Shaping a nanobody against AlpA

A tyrosine on one helix of AlpA, a bacterial regulatory protein from prophage CP4-57, offers a binder both a flat ring and a hydroxyl. The site around it mixes hydrophobic side chains with arginines, lysines and an aspartate.

Target sequence: MVTPILRLPAVKADSGYSRSTIYLRIDQRLWTKPVKLGARSVGWPANEVAALNAARIAGKSNEEIRALVEKLEASRQLAI

Starting nanobody: QVQLQESGGGLVQPGGSLRLSCTASESSDNIDIMGWYRQISGKERELVARIYIGGSATDYSDSVKGRFTITRDNTKNTVYLQMNSLKRGDTAVYYCNAIVYIDDDHVAIWGQGTQVTVSS

A model of the two together, with the target as the first chain:
């Protein structure tokens, strides 16, 4: 299964958040940190954007979302 | 064009400390990520530390966790890397990096590099 990596314009479109909101949420641990795309750019795995959107739609608390962010980032190291 | 000015490298003994600084030439809120990469001789450039525009979120490589600290002063568009408990394996050229959001995409900007040498 291939998970595409979304650049910021696609993340903005899929989440409905502005750039500033995405980075504010990263600072609050409510959004995953981007992954490096070679030497030139960053992006977010599409499955993480989908999971974070689903949690927001389900009305999850901020603490529940922080736990999801931790789980999503930890899962990056298990994706071999 | 954003340009990066690095300082703070040099020669230090094992166990010593150095502080690197990097200043972006333009005062702007579109520099989303700043950080440090290093190139150990004969190896590819690797992440050392980076810090996000909010100033609290950070990433560190496993090899430097607990020894290095990155901080960001957004009023001066400056990041600092405090390097403690330096080891011979930390000898490398350290490059400042900025990820700038321009024209609906992120663009990486790199500094010229500063040598850090840890030797007895």
């Amino acid at each position: 299964m291939v998970t595409p990596i979304l650049r910021l314009p696609a993340v903005k479109a899929d989440s409905g958040y502005s750039r500033s909101t995405i980075y504010l949420r990263i600072d609050q641990r409510l959004w995953t940190k981007p992954v490096k795309l070679g030497a030139r750019s960053v992006g977010w795995p599409a499955n993480e954007v989908a999971a974070l959107n689903a949690a927001r739609i389900a009305g999850k608390s901020n603490e529940e979302i922080r736990a999801l962010v931790e789980k999503l980032e930890a899962s990056r190291q298990l994706a071999i | 064009q954003v340009q990066l000015q690095e300082s703070g490298g040099g020669l230090v003994q094992p166990g010593g400390s150095l502080r690197l600084s990097c200043t972006a030439s333009e005062s702007s809120d579109n520099i989303d990520i700043m950080g440090w990469y290093r190139q150990i001789s004969g190896k590819e450039r690797e992440l050392v530390a980076r810090i996000y525009i909010g100033g609290s979120a950070t990433d560190y490589s496993d090899s430097v966790k607990g020894r290095f600290t990155i901080t960001r002063d957004n009023t001066k568009n400056t990041v600092y890397l405090q390097m403690n408990s330096l080891k011979r394996g930390d000898t490398a050229v350290y490059y400042c990096n900025a990820i700038v959001y321009i024209d609906d995409d992120h663009v990486a900007i790199w500094g010229q590099g500063t040598q850090v040498t840890v030797s007895s």

All structures and binding effects here are computed, not measured. Numbering is sequential along each chain rather than by an antibody scheme.

That tyrosine is target Y23, and all three binding loops, CDR1 to CDR3, touch it at the start. Each variant makes substitutions in the best nanobody so far, called the incumbent, and they carry forward only if the variant replaces it.

The first variant combines N30G and I33T in CDR1 with Y52F and S56T in CDR2, and predicted binding is far weaker. Binder I33 originally rests on target V42, and binder Y52 on target Y23, I26, K33 and P34. Threonine reduces hydrophobic surface at 33 and phenylalanine drops a hydroxyl, but no reliable pose emerges to show what matters.

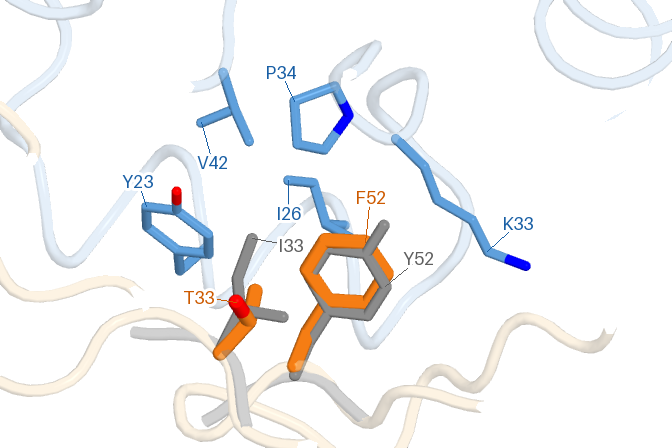
Y52F and I33T overlaid on the earlier pose, with old side chains gray, new ones orange, and target Y23, I26, K33, P34 and V42 blue. Dashes in these pictures mark polar contacts in a single prediction; some don't hold up in repeat predictions, and the text doesn't count them.

With A57G in CDR2 and A108S in CDR3, predicted affinity falls sharply. These alanines pack against target I26 and R40, respectively, while their backbones hydrogen-bond to target D27 and R40. The variant cannot be placed confidently; perhaps the methyl groups help seat those bonds.

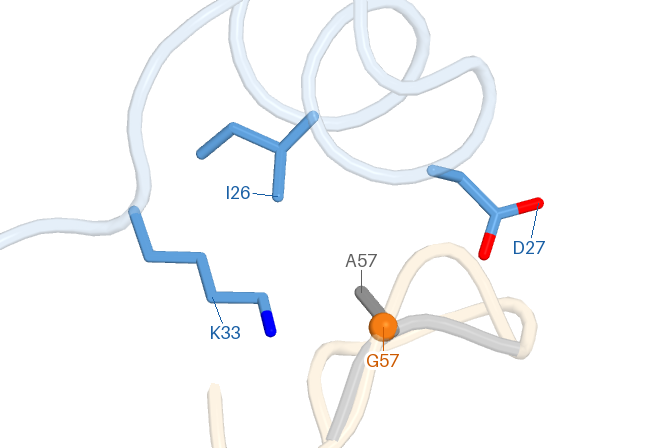
A57G overlaid on the earlier pose near target I26, D27 and K33.

I53V and G54F, both in CDR2, make the modelled interaction stronger. Valine keeps isoleucine's contact with target Y23. Where glycine only grazes target D27, phenylalanine lies across the helix at Y23, L24 and D27, plausibly burying hydrophobic surface. Although binder R50 loses its hydrogen bond to the target P34 backbone, this variant becomes the incumbent.

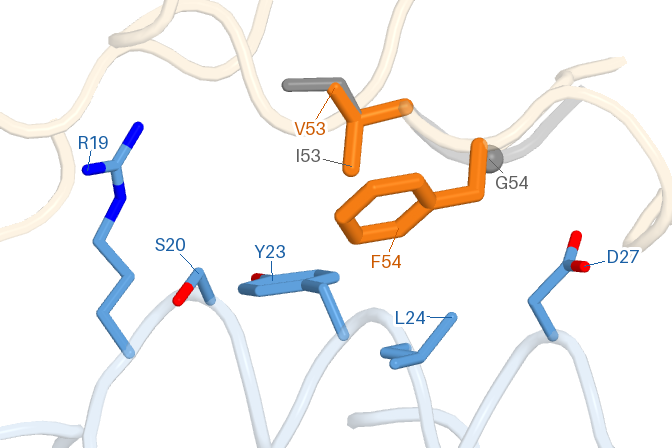
G54F and I53V beside target Y23, L24 and D27.

Pairing D29S in CDR1 with the reversal V53I leaves predicted affinity about level. Binder position 29 bonds to target R19 through its backbone, which serine also supplies, and either side chain at 53 meets target Y23. The incumbent stays.

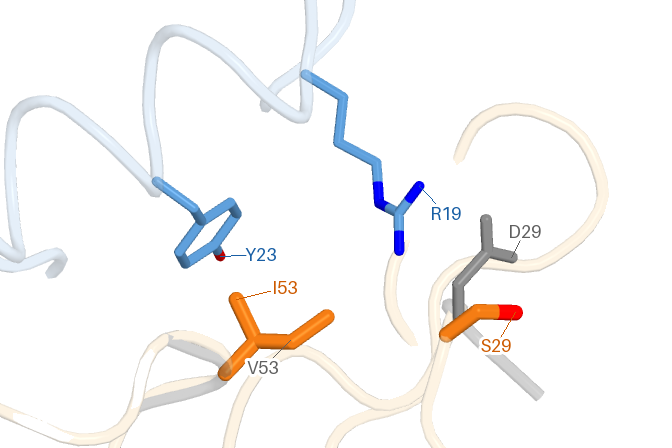
V53I and D29S with target R19 and Y23.

D32N in CDR1 and D105E in CDR3 make the nanobody far less likely to bind, by the model. Binder D32 and D105 form salt bridges with target R19 and R7, respectively. Asparagine removes one charge and glutamate extends the other, so either pairing could suffer, though the new geometry is uncertain.

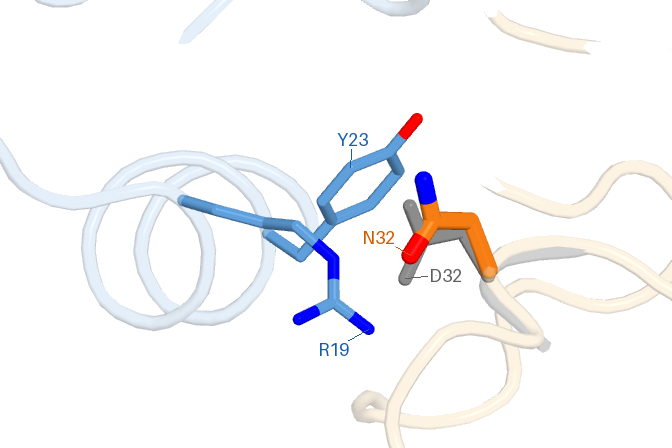
D32N overlaid on the earlier pose near target R19 and Y23.

With D105W and H106T in CDR3, the modelled interaction gets much weaker. Tryptophan cannot replace the salt bridge to target R7, and threonine lacks the histidine ring that touches target L8 and V42 and hydrogen-bonds to Y23. Without a dependable pose, both remain suspects.

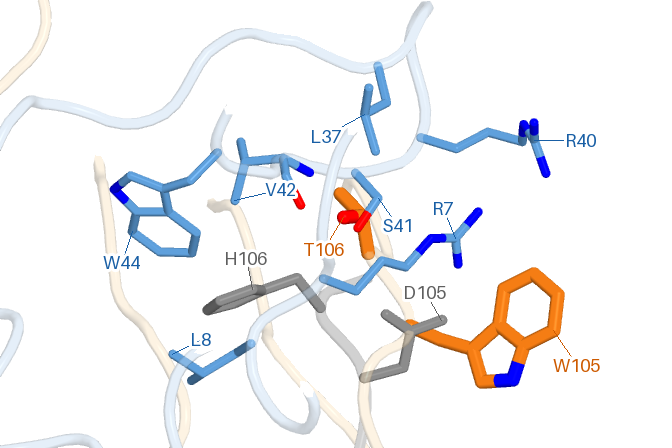
H106T and D105W overlaid on the earlier pose near target R7, L8 and V42.

F54W and G55R change neighbours in CDR2, and predicted affinity falls steeply. Binder F54 fits against the target helix, while G55 just brushes target D27. A larger ring might crowd the helix, or the loop may need glycine's flexibility; no trustworthy structure settles it.

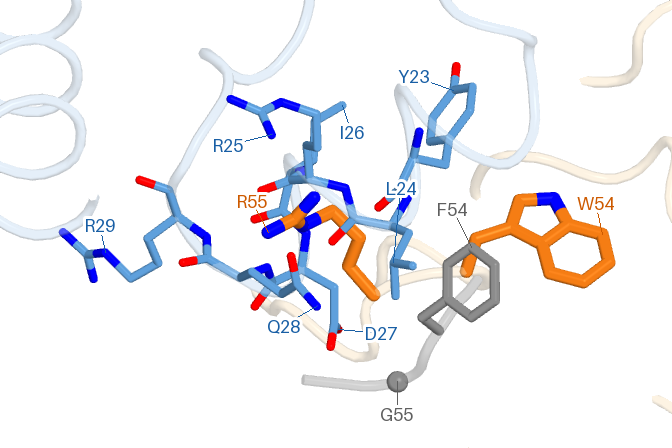
F54W and G55R overlaid on the earlier pose near target Y23, L24 and D27.

For D59N in CDR2 with Y101W in CDR3, predicted binding is far weaker. Binder D59 pairs with target K33, and binder Y101 lies against target L8 and R19. Lost charge and added bulk are both plausible causes, but the variant's placement is unresolved.

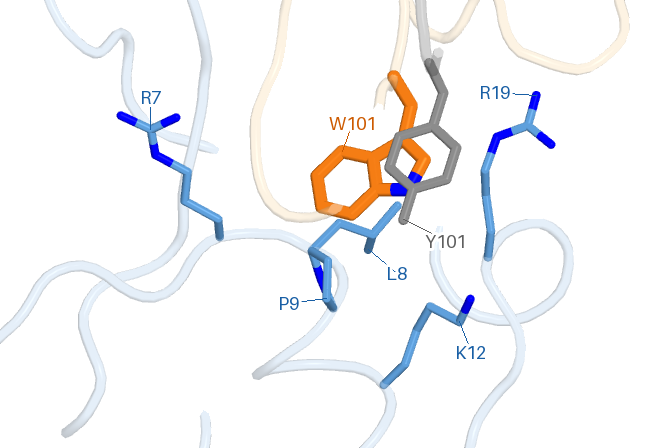
Y101W overlaid on the earlier pose near target L8, K12 and R19.

A variant carrying F54M and G55K is much less likely to bind, by the model, and has no convincing pose. Methionine replaces the flat ring on target Y23 and L24 with a flexible chain. Lysine, like arginine earlier, removes a glycine and adds positive charge, which may suit this basic site poorly.

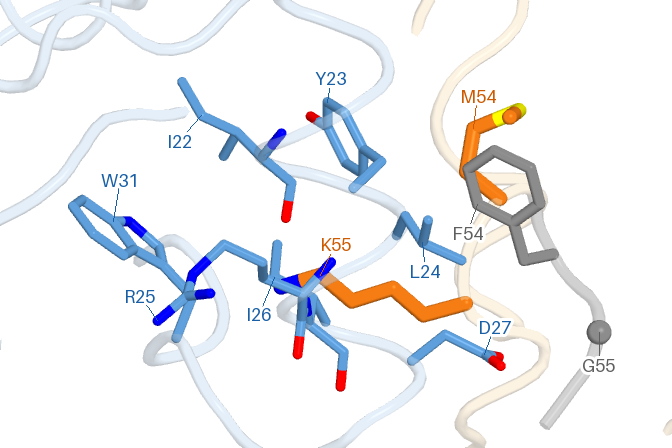
F54M and G55K overlaid on the earlier pose near target Y23, L24 and D27.

Y101D and D105E together weaken the modelled interaction greatly. Aspartate gives up the ring that covers target L8 and R19, while glutamate lengthens the acid facing target R7. The pose is uncertain, but extra negative charge seems no substitute for fit.

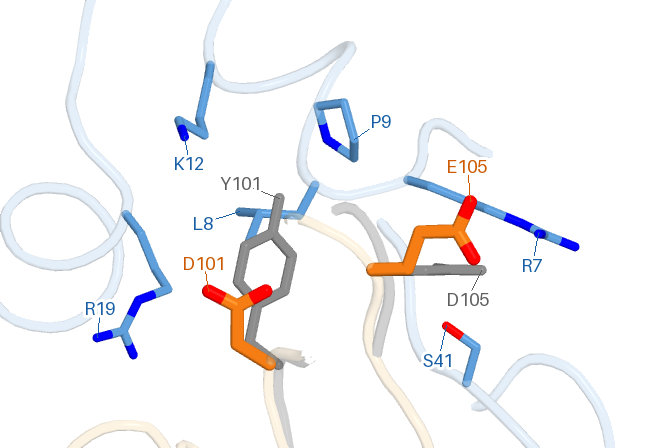
Y101D and D105E with target R7, L8, K12 and R19.

With R50N and S56T in CDR2 plus D103N and H106N in CDR3, predicted affinity rises. Binder N50 and N103 make no lasting target contact, and T56 keeps serine's bonds to target D27. Binder N106 loses target L8 and S41 but still touches V42 and hydrogen-bonds to Y23, its amide standing in for histidine.

Elsewhere, binder Y101 gains a hydrogen bond and D104 a salt bridge to target K12, and binder D105 meets target P9, while binder V53 eases off target Y23. A resettled CDR3 may explain the gain, though no single substitution can claim it. All four carry forward.

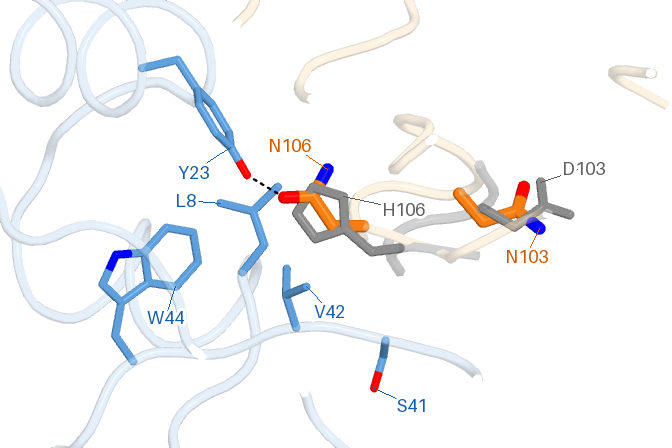
H106N and D103N with target L8, Y23, S41 and V42.

D32G and I33F in CDR1 leave predicted binding far weaker. Glycine deletes the acid paired with target R19. Binder I33, now against target Y23 and P34, becomes a ring that may not fit there. The model offers no firm pose to separate these explanations.

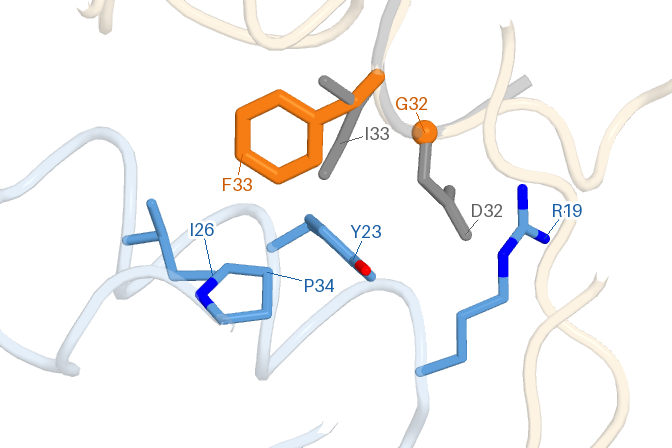
I33F and D32G overlaid on the earlier pose near target R19, Y23 and P34.

When CDR3 takes N97Q and D105V, predicted affinity falls a long way. Binder Q97 gains a hydrogen bond to target K36, but V105 abandons target R7 and P9, and binder W110 loses its bond to the target A39 backbone. The losses, including a salt bridge, seem to outweigh the gain.

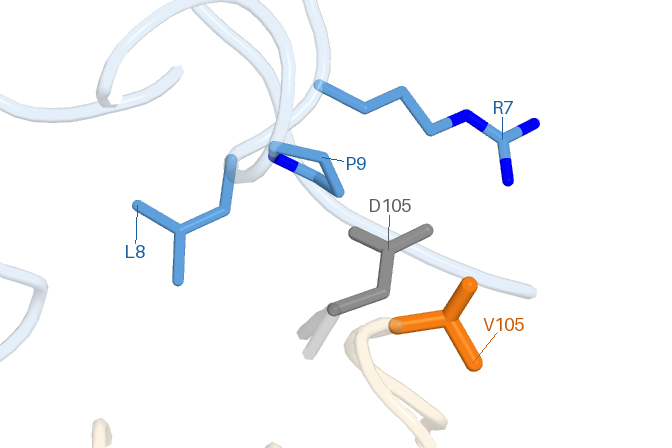
D105V with target R7, L8 and P9.

Combining V53I, T56I, A57Y and D105N makes the modelled interaction weaker. Binder I56 lacks the hydroxyl that bonds to target D27, and binder N105 offers target R7 a hydrogen bond instead of a salt bridge. Binder Y57 trades a backbone bond for packing against target D27 and R29, apparently too little to compensate.

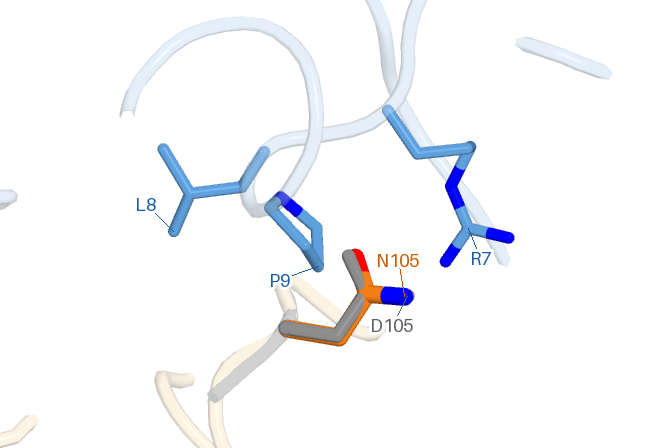
D105N beside target R7, L8 and P9.

With F54S and D59E, the nanobody is far less likely to bind, by the model. Serine gives up the contacts with target Y23, L24 and D27. Binder E59 bonds to target S18 instead of pairing with K33, which suggests the nanobody has shifted on the target.

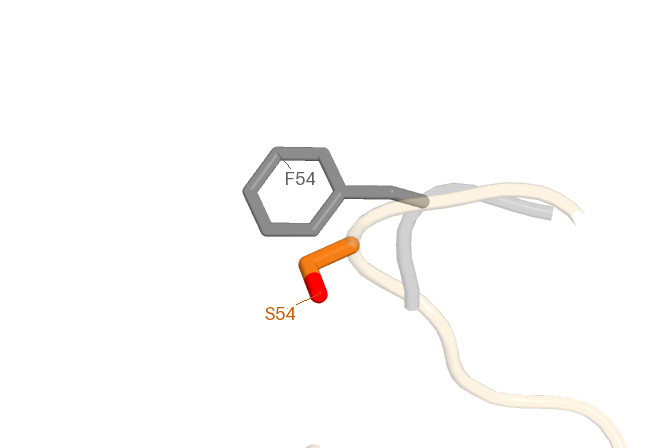
F54S with the old binder overlaid on the new pose and no target residue near enough to draw.

Y52F and F54W exchange aromatic rings in CDR2, and predicted binding is weaker. Binder F52 keeps all of tyrosine's packing partners, while W54 stays on target Y23 and L24 but touches S20 instead of D27. These modest changes do not clearly explain the decline.

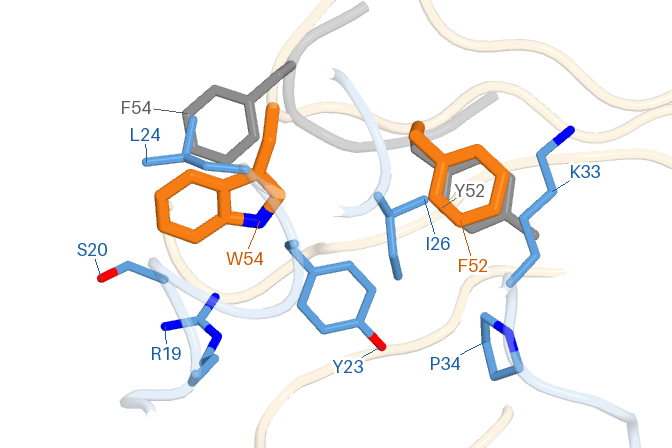
Y52F and F54W among target S20, Y23, L24, I26, K33 and P34.

Under F54Y and D59N, predicted affinity falls sharply. Tyrosine adds a hydroxyl to the ring on the target helix, and asparagine neutralizes the partner of target K33. No reliable pose results. Every variant altering binder D59 fares badly, which hints at its importance, although it never changes alone.

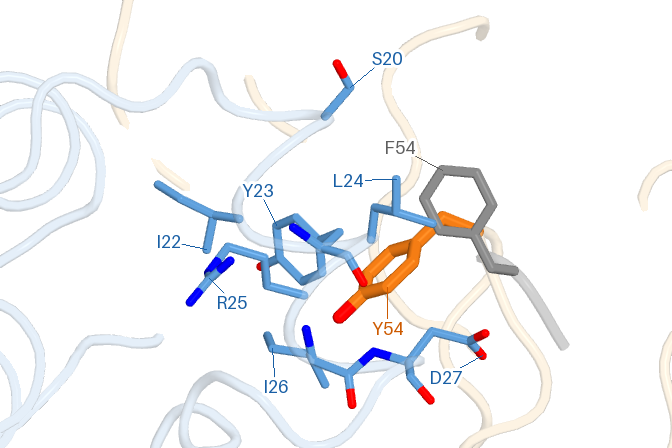
F54Y overlaid on the earlier pose near target Y23, L24 and D27.

D29S with A57I makes the nanobody more likely to bind, by the model. Serine again preserves the backbone bond to target R19. Isoleucine packs against target D27 and K33, while backbone bonds from binder positions 56, 57 and 58 disappear. The added packing may repay that cost, though neither substitution is tested alone. Both carry forward.

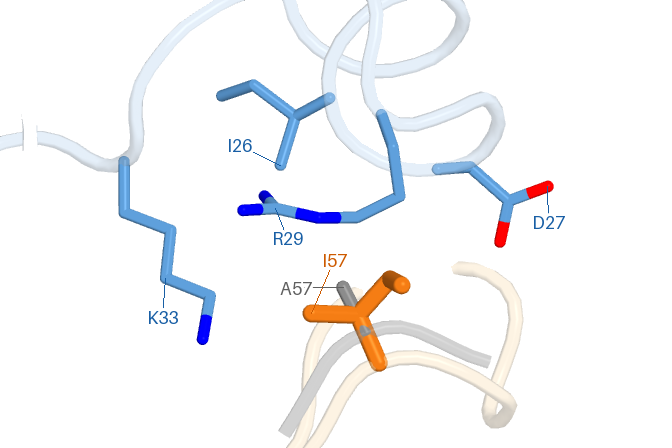
A57I beside target I26, D27, R29 and K33.

This incumbent is the best design overall, carrying D29S, R50N, I53V, G54F, S56T, A57I, D103N and H106N. Its predicted binding is far stronger than the starting nanobody's, and its interface is modelled with confidence.

Final nanobody: QVQLQESGGGLVQPGGSLRLSCTASESSSNIDIMGWYRQISGKERELVANIYVFGTITDYSDSVKGRFTITRDNTKNTVYLQMNSLKRGDTAVYYCNAIVYINDDNVAIWGQGTQVTVSS

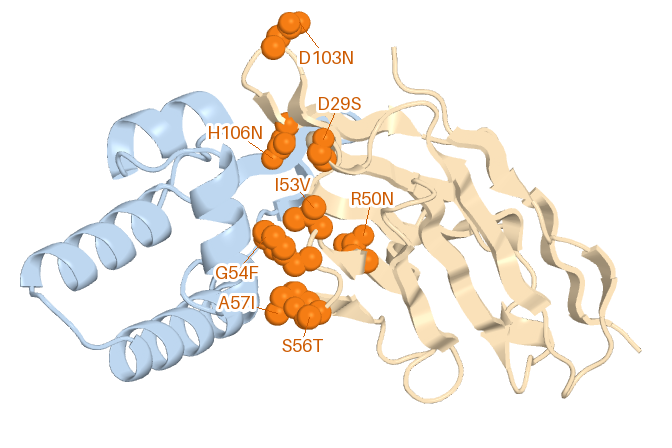
The final complex, with the target pale blue, the binder pale orange and side chains changed from the start as orange spheres.

The predictions favor a binder that surrounds target Y23 with close-fitting side chains: isoleucine at 33, tyrosine at 52, phenylalanine at 54 and a hydrogen-bonding residue such as asparagine at 106. Nearby, they favor a small hydroxyl-bearing residue at binder 56 for target D27, and isoleucine at 57. Around this core, binder aspartates at 32, 59, 104 and 105 answer target R19, K33, K12 and R7, respectively. Binder Y101 covers target L8 and R19, and binder A108 pairs backbone to backbone with target R40.

Binder positions 29 and 53 appear to tolerate the modest changes tried. The predictions disfavor variants that neutralize or lengthen binder D32, D59 or D105, replace F54 or Y101, or put a long basic side chain at 55. Because the substitutions always come in groups, each single-position preference remains an inference.